The target is an archaeal thioredoxin-dependent peroxiredoxin.

Target sequence: MKIGDPAPDFELESNTGEKIKLSDYFRKKKVVLVFYVKDNTPGCTAEMKGIKNYHPKISDKYEVLGINQDSTESHTNFCQRHDLPFKILTDKGKKVATLYHATGILGMYTKRITYLIGLDGRIENVIDSMRASSHIEFVESLADS

Starting minibinder: SLEAVFKRMYFRALRELGGDKKAAEDAIIELQDRHPVAVAKKTKGVKSEREKDRIEMSIAKEYEPNPLAQIAKLREAERRKAAQ

This is the structural model for those sequences.
């Protein structure tokens, strides 16, 4: 996906059991859509905890949504274990990851990629890096603006 | 590219695991998760994105000849650190 592209709409279950539709945020909040590989791994845990540290400074203007193919039960446990303040969406079968070109080698897993989706529903930024620090630094930059 | 290196590691792991696709996938997912942690340690204080990219590739190439052995090595180092 490229800057300026319309973000594909979706509706997915969150860790709270709520159904979250992306287009419900349009004209209300920008969305930081965080694709990541797997719940509870050291690297993904470090990424999400790092984003958590900046969340209070951005949550009034930005909705942070994590997303991968793990179960809703896994997301609930992951959020509870680390007191993550944002919702994590269940992308069964990586359907949404596929729409966003956020699948890894041979489509076998969700890759680490973050999209900023603007109020008009278009992609404003793309962070495509295996380094968790790059994604945390991006969220930090939103807090500093 | 970094993705190409991890793709080659997947096929090496697949061959070594007797064609077990799930086990090979899990191994590469684990390496991809551990790789940024190793990169973060070696890039402490590094400001140049180009230098970070070079270190990132170098570590991935260190894993490539024997990815399963690297997983075992990284797990053992984690166990020792947790025991301290």

Every structure and binding outcome here is a prediction, with no experimental measurement behind it.

## Round 1: Glu25Leu + Lys52Trp

In the starting design, our first template, Glu25 rests against the target's Met108, while Lys52 grazes its Arg131 and Glu137. With Glu25Leu + Lys52Trp, the modelled complex seems far more loosely bound. No reliable binding position emerges, so we cannot tell which hydrophobic replacement is responsible.

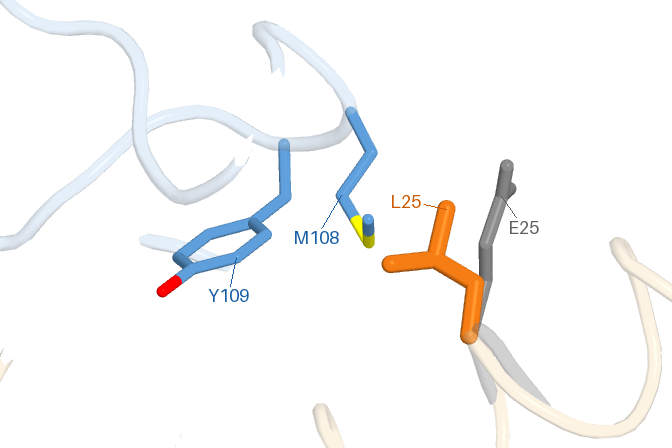
Glu25Leu overlaid on the template's pose near target Met108 and Tyr109, with the old side chain gray, the new one orange and target residues blue. Each close-up shows one of several predicted models, with close polar atoms joined by dashes; the text follows the consensus of the predictions, so the two can differ.

## Round 2: Phe11Asn + Asp33Thr + Pro36His

Phe11 touches target Leu106, and Pro36 touches target Met130. Asp33, on the binder's second helix, hydrogen-bonds to the target's Thr41 and the backbone of its Gly43 and Cys44. When you put these edits into the binder, predicted affinity falls sharply. The binder has no clear placement. Threonine may be unable to reproduce aspartate's hydrogen bonds, though the other edits could matter too.

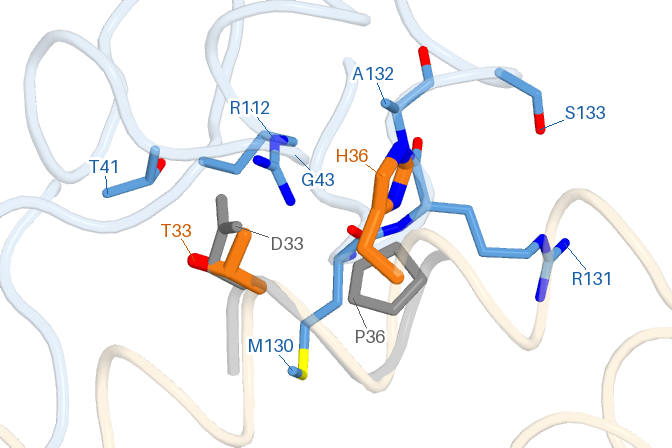
Pro36His + Asp33Thr overlaid on the template's pose, near target Thr41, Gly43, Arg112 and Met130.

## Round 3: Ile29Thr + Lys52Glu + Glu56Ala

Ile29 leans on target Tyr109. On the binder's third helix, Glu56 forms a salt bridge with target Arg131, which Lys52 only brushes. If we introduce these edits, we can expect much looser binding. The new contacts are uncertain, but losing both a hydrophobic side chain and a charge pair is a plausible cause.

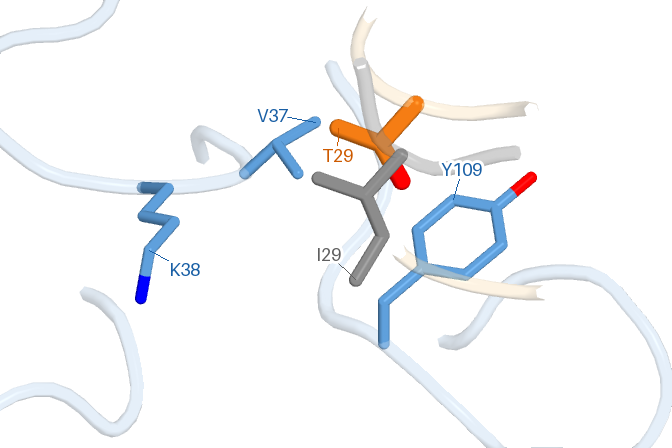
Ile29Thr overlaid on the template's pose, beside target Val37, Lys38 and Tyr109.

## Round 4: Tyr10Leu + Ile29Gly + Gln32Val

Tyr10, on the binder's first helix, covers target Leu106 and Met108. Ile29 and Gln32 both meet target Tyr109, with Gln32 supplying a hydrogen bond. The likely effect of these edits is that binding gets much weaker. No convincing complex forms in the prediction. All three side chains shrink, probably leaving gaps, and glycine may also destabilize the helix.

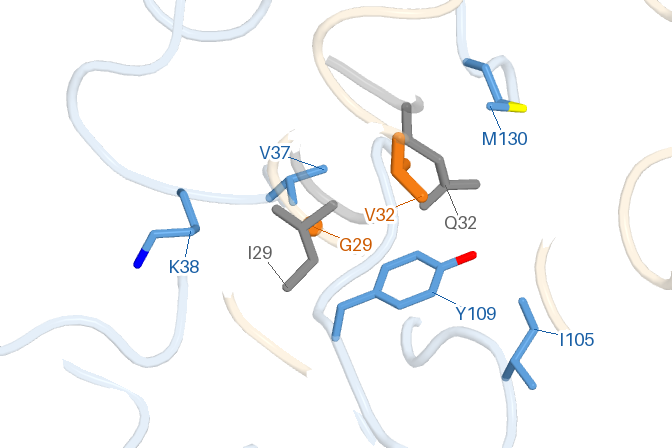
Gln32Val + Ile29Gly near target Val37, Ile105, Tyr109 and Met130.

## Round 5: Lys52Glu + Glu56His

Lys52 skims target Arg131 and Glu137, while Glu56 pairs with that arginine. Lys52Glu + Glu56His leaves the binder's predicted hold far looser than the template's. The docking is unresolved, but histidine offers the arginine no negative charge, and the new glutamate could repel target Glu137.

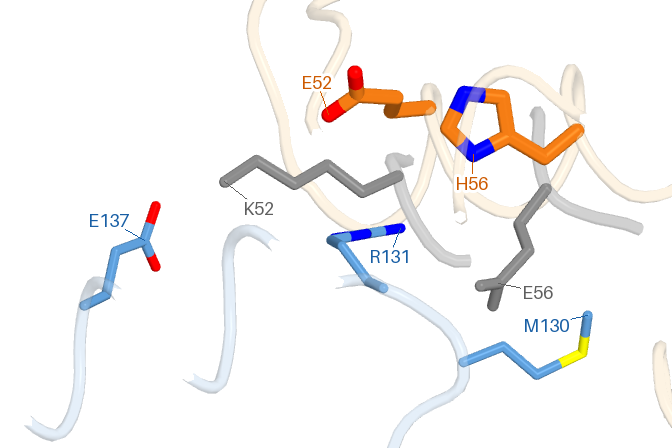
Glu56His + Lys52Glu beside target Met130, Arg131 and Glu137.

## Round 6: Glu3Gln + Glu56Asn

Glu3 makes only glancing contact with target Gly104 and Ile105, while Glu56 bridges to target Arg131. Both acids become neutral amides, and the predicted call is greatly reduced binding. There is no dependable structure to inspect. The lost salt bridge is the natural suspect, although neither edit is tested alone.

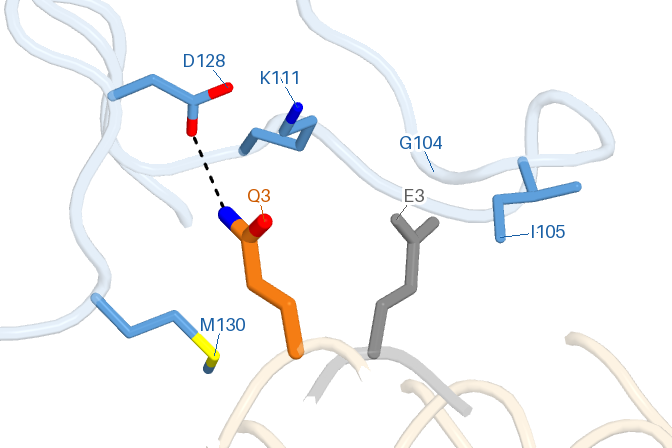
Glu3Gln near target Gly104, Ile105 and Lys111.

## Round 7: Leu2Val + Glu25Asn + Asp33Tyr

Leu2 contacts target Met130, Glu25 contacts target Met108, and Asp33 nestles against the target's Thr41 to Cys44. With these edits, the computed complex seems much more loosely bound. Its geometry is uncertain, but a bulky tyrosine probably fits poorly where a small carboxylate meets the target's backbone.

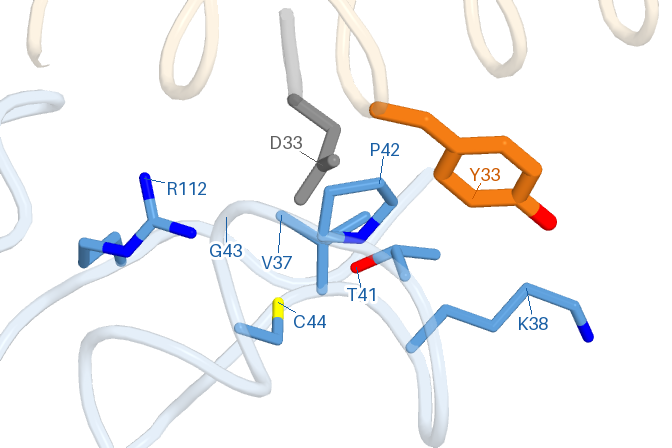
Asp33Tyr among target Thr41, Pro42, Gly43 and Cys44.

## Round 8: Glu49Lys + Lys52Arg

Glu49 forms a salt bridge with target Arg131 but also sits near the like-charged target Glu137. Lys52 lightly touches both. When you put Glu49Lys + Lys52Arg into the binder, predicted affinity drops steeply. The binder finds no settled position. Repulsion from the target's arginine may outweigh any relief near its glutamate.

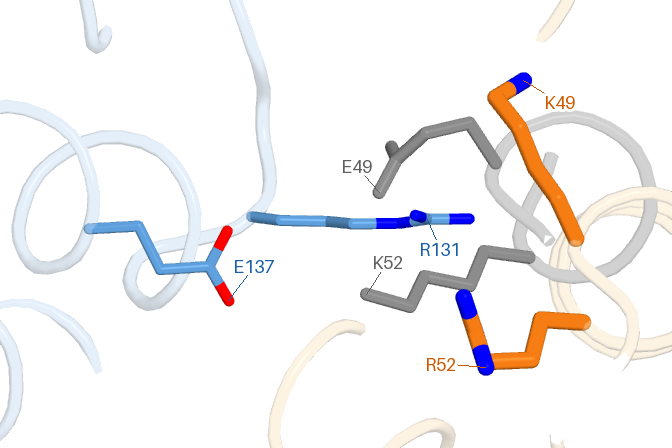
Lys52Arg + Glu49Lys beside target Arg131 and Glu137.

## Round 9: Tyr10Phe + Glu56Asp

Tyr10 lies against target Leu106 and Met108, and Glu56 pairs with target Arg131. If we introduce these conservative edits, what we see is looser predicted binding. Both new residues keep those partners, but the binder's Phe11 loses contact with target Leu106. A small shift in packing may explain the decline.

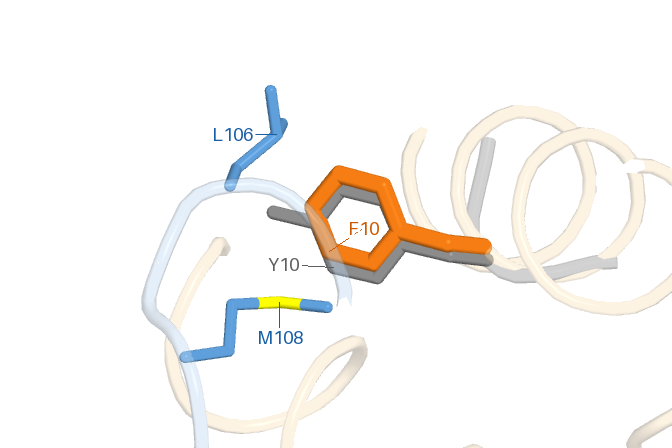
Tyr10Phe with target Leu106 and Met108.

## Round 10: Glu25Lys + Ala38Glu

On the second helix, Glu25 touches target Met108, and Ala38 has no lasting target contact. The likely effect of Glu25Lys + Ala38Glu is that binding gets stronger, and this design becomes the template.

Lys25 keeps the Met108 contact and adds a hydrogen bond to that residue's backbone. Glu38 finds no steady partner, and Tyr10 loses touch with target Leu106. Unlike glutamate, lysine can donate a hydrogen bond to a backbone carbonyl, which may explain the gain, though Glu38 could contribute indirectly.

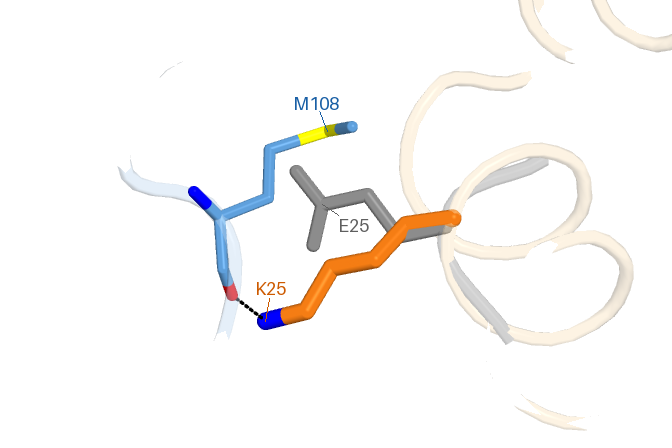
Glu25Lys beside target Met108.

## Round 11: Tyr10Ile + Glu56Asp

In the new template, Tyr10 rests on target Met108 and Glu56 still pairs with target Arg131. Tyr10Ile + Glu56Asp leaves the predicted hold far looser. This time no trustworthy arrangement emerges. Round 9 paired the same aspartate with phenylalanine and kept its interface, hinting that a ring matters at position 10, although the templates differ.

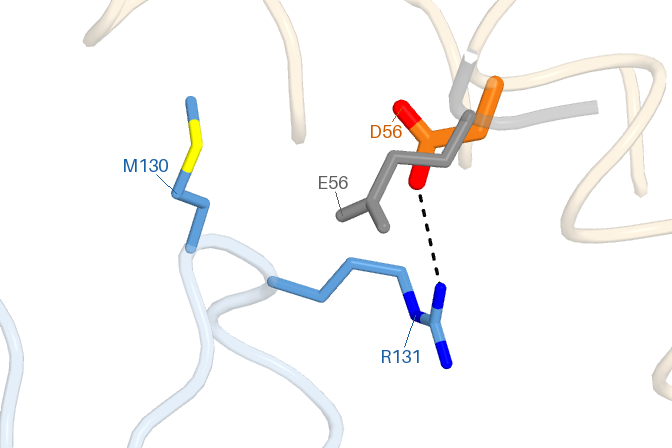
Glu56Asp near target Met130 and Arg131.

## Round 12: Phe6Ile + Ile28Phe + Lys52Tyr

Phe6 presses on target Met130. Ile28 just reaches target Ile105, and Lys52 grazes target Arg131 and Glu137. The predicted call for this trio is much weaker binding. Without a credible docked structure, the contacts cannot explain why.

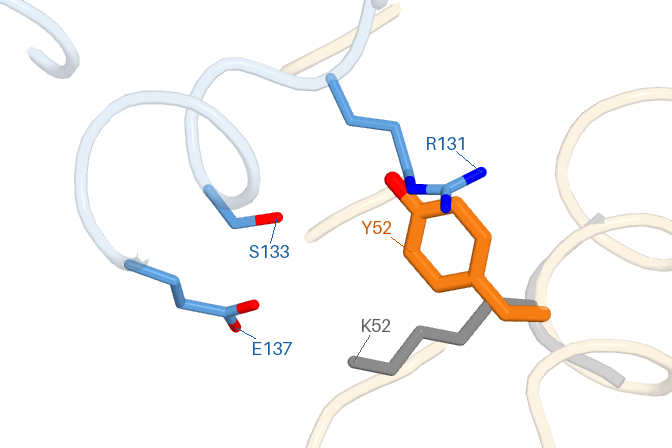
Lys52Tyr overlaid on the template's pose, near target Arg131, Ser133 and Glu137.

## Round 13: Gln32Lys + Asp33Lys

Gln32 hydrogen-bonds to target Tyr109, and Asp33 to target Thr41, Gly43 and Cys44. With two lysines here, the modelled complex seems far more loosely bound. The binder's placement is unclear. Asp33 faces the start of a target helix, where exposed backbone NH groups generally favor a negative charge, so lysine is probably a poor match.

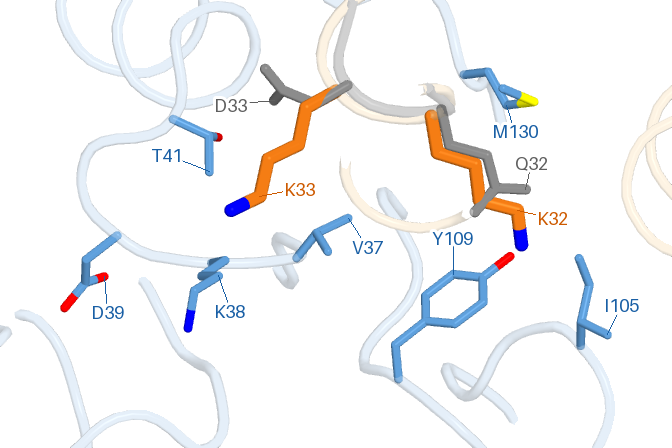
Asp33Lys + Gln32Lys overlaid on the template's pose, near target Thr41, Tyr109 and Met130.

## Round 14: Gln32Val + Glu49Asp + Lys52Tyr

Gln32 contacts target Tyr109 and Met130. Glu49 pairs with target Arg131, which Lys52 brushes. When you put these edits into the binder, predicted affinity falls a long way.

Val32 still touches target Tyr109 but loses the hydrogen bond and the Met130 contact, while Asp49 has no steady partner. Tyr52 settles against target Arg131 as the binder's Val39 and Glu56 stop packing there. Glu3 gains a hydrogen bond to the target's backbone, and Lys25 loses one. The shorter side chains at 32 and 49 probably cannot span the same distances.

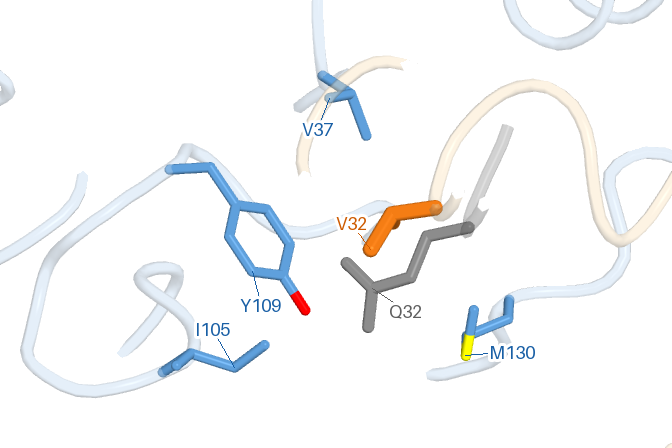
Gln32Val among target Val37, Ile105, Tyr109 and Met130.

## Round 15: Lys25Trp + Gln32Tyr

Lys25 hydrogen-bonds to the backbone of target Met108, and Gln32 to target Tyr109. If we introduce Lys25Trp + Gln32Tyr, we can expect far looser binding.

Trp25 spreads across target Ile105, Met108 and Tyr109, and Tyr32 across target Val37, Tyr109 and Met130. However, both hydrogen bonds vanish, and Tyr10 comes off target Met108. Broader packing apparently fails to make up for these losses.

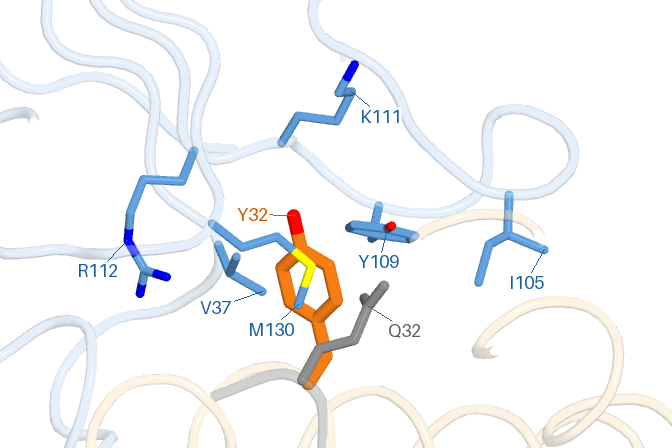
Gln32Tyr near target Val37, Tyr109 and Met130.

## Round 16: Glu3Gln + Asp33Leu + Glu56Lys

Glu3 skims target Gly104 and Ile105, Asp33 hydrogen-bonds around target Thr41, and Glu56 pairs with target Arg131. The likely effect of replacing all three acids is that binding gets much weaker. No firm binding mode appears. Leucine's side chain cannot hydrogen-bond, and lysine may repel the arginine, so either could be costly.

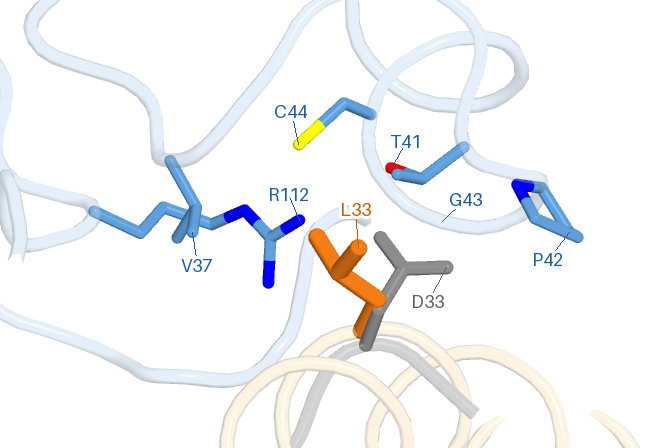
Asp33Leu overlaid on the template's pose, near target Thr41, Pro42, Gly43 and Cys44.

## Round 17: Pro36Asp + Ala40Gly + Val46Thr

In this template, Pro36 on the second helix only grazes target Arg112, Met130, Arg131 and Ala132. The binder's Ala40 and its loop residue Val46 make no consistent target contact. These edits leave the predicted hold far tighter, and all three carry into the new template.

Asp36 forms a salt bridge with target Arg112 and a hydrogen bond to the backbone of target Ala132. Gly40 and Thr46 remain without steady partners. Elsewhere, Tyr10 regains target Leu106, Ile29 reaches target Val37, and Lys52 lies against target Arg131. Lys25 loses its hydrogen bond, and Asp33 its packing against target Gly43. The new charge pair is the likeliest reason for the gain, and removing a helical proline may help, but no variant isolates Pro36Asp.

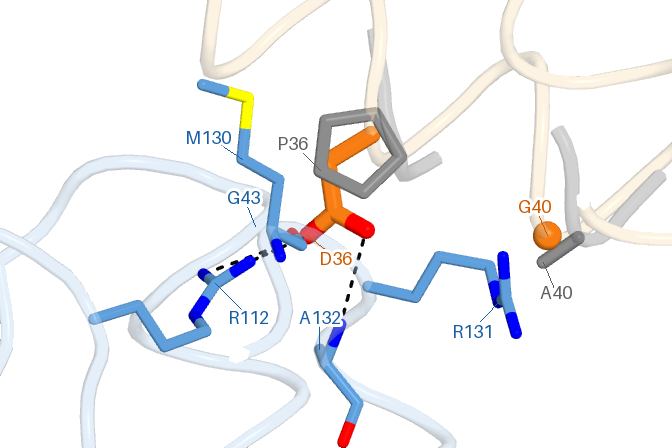
Pro36Asp + Ala40Gly near target Gly43, Arg112, Arg131 and Ala132.

## Round 18: Ile28Trp + Asp33Gln + Lys52Val

Ile28 brushes target Ile105 and Tyr109, and Asp33 retains its hydrogen bonds. Lys52 now rests on target Arg131 and forms a salt bridge with target Glu137. For these edits, the predicted call is sharply reduced binding. The contacts are unresolved, but glutamine is longer than aspartate and uncharged, and valine cannot form a salt bridge, so both may hurt.

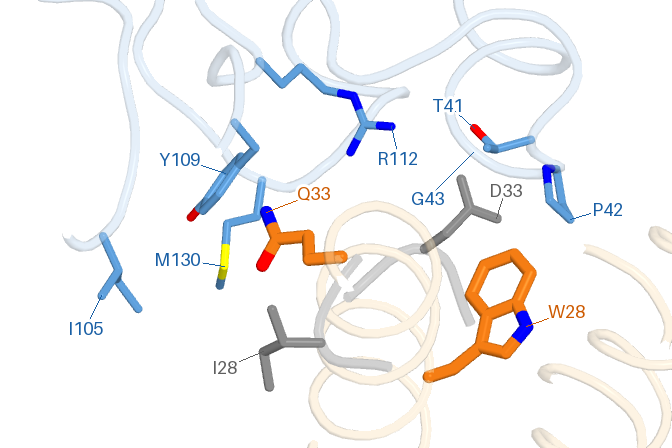
Asp33Gln + Ile28Trp near target Thr41, Gly43, Ile105 and Tyr109.

## The resulting design

The best design comes from round 17 and carries Glu25Lys + Pro36Asp + Ala38Glu + Ala40Gly + Val46Thr. It is predicted to bind far better than the starting design, with a confidently modelled interface.

Final sequence: SLEAVFKRMYFRALRELGGDKKAAKDAIIELQDRHDVEVGKKTKGTKSEREKDRIEMSIAKEYEPNPLAQIAKLREAERRKAAQ

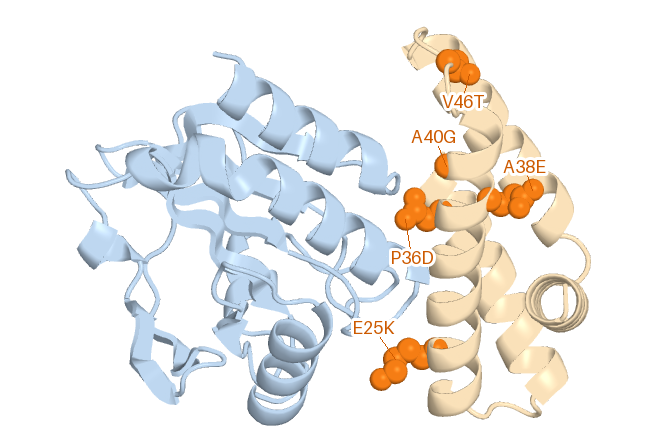
The whole final complex, with the target pale blue, the binder pale orange and side chains that differ from the start as orange spheres.

## What this target wants

The predictions favor well-placed acids on the binder. Asp33 meets the target's Thr41 and the backbone of its Gly43 and Cys44, while Asp36 pairs with target Arg112. Glu49, Asp53 and Glu56 surround target Arg131, and Lys52 complements target Glu137.

They also favor hydrophobic cover for the target's loops: Leu2 and Phe6 on target Met130, aromatic Tyr10 and Phe11 around target Leu106, and Ile29 on target Val37 and Tyr109. Long polar side chains suit position 32, where glutamine hydrogen-bonds to target Tyr109, and position 25, where lysine lies against target Met108.

Because edits always come in groups, individual effects remain inferences. Still, every variant that replaces Tyr10, Ile29, Gln32, Asp33, Glu49, Lys52 or Glu56 is predicted to bind more weakly. The predictions argue against neutralizing, reversing or shortening those acids, and against trading hydrogen bonds for aromatic bulk.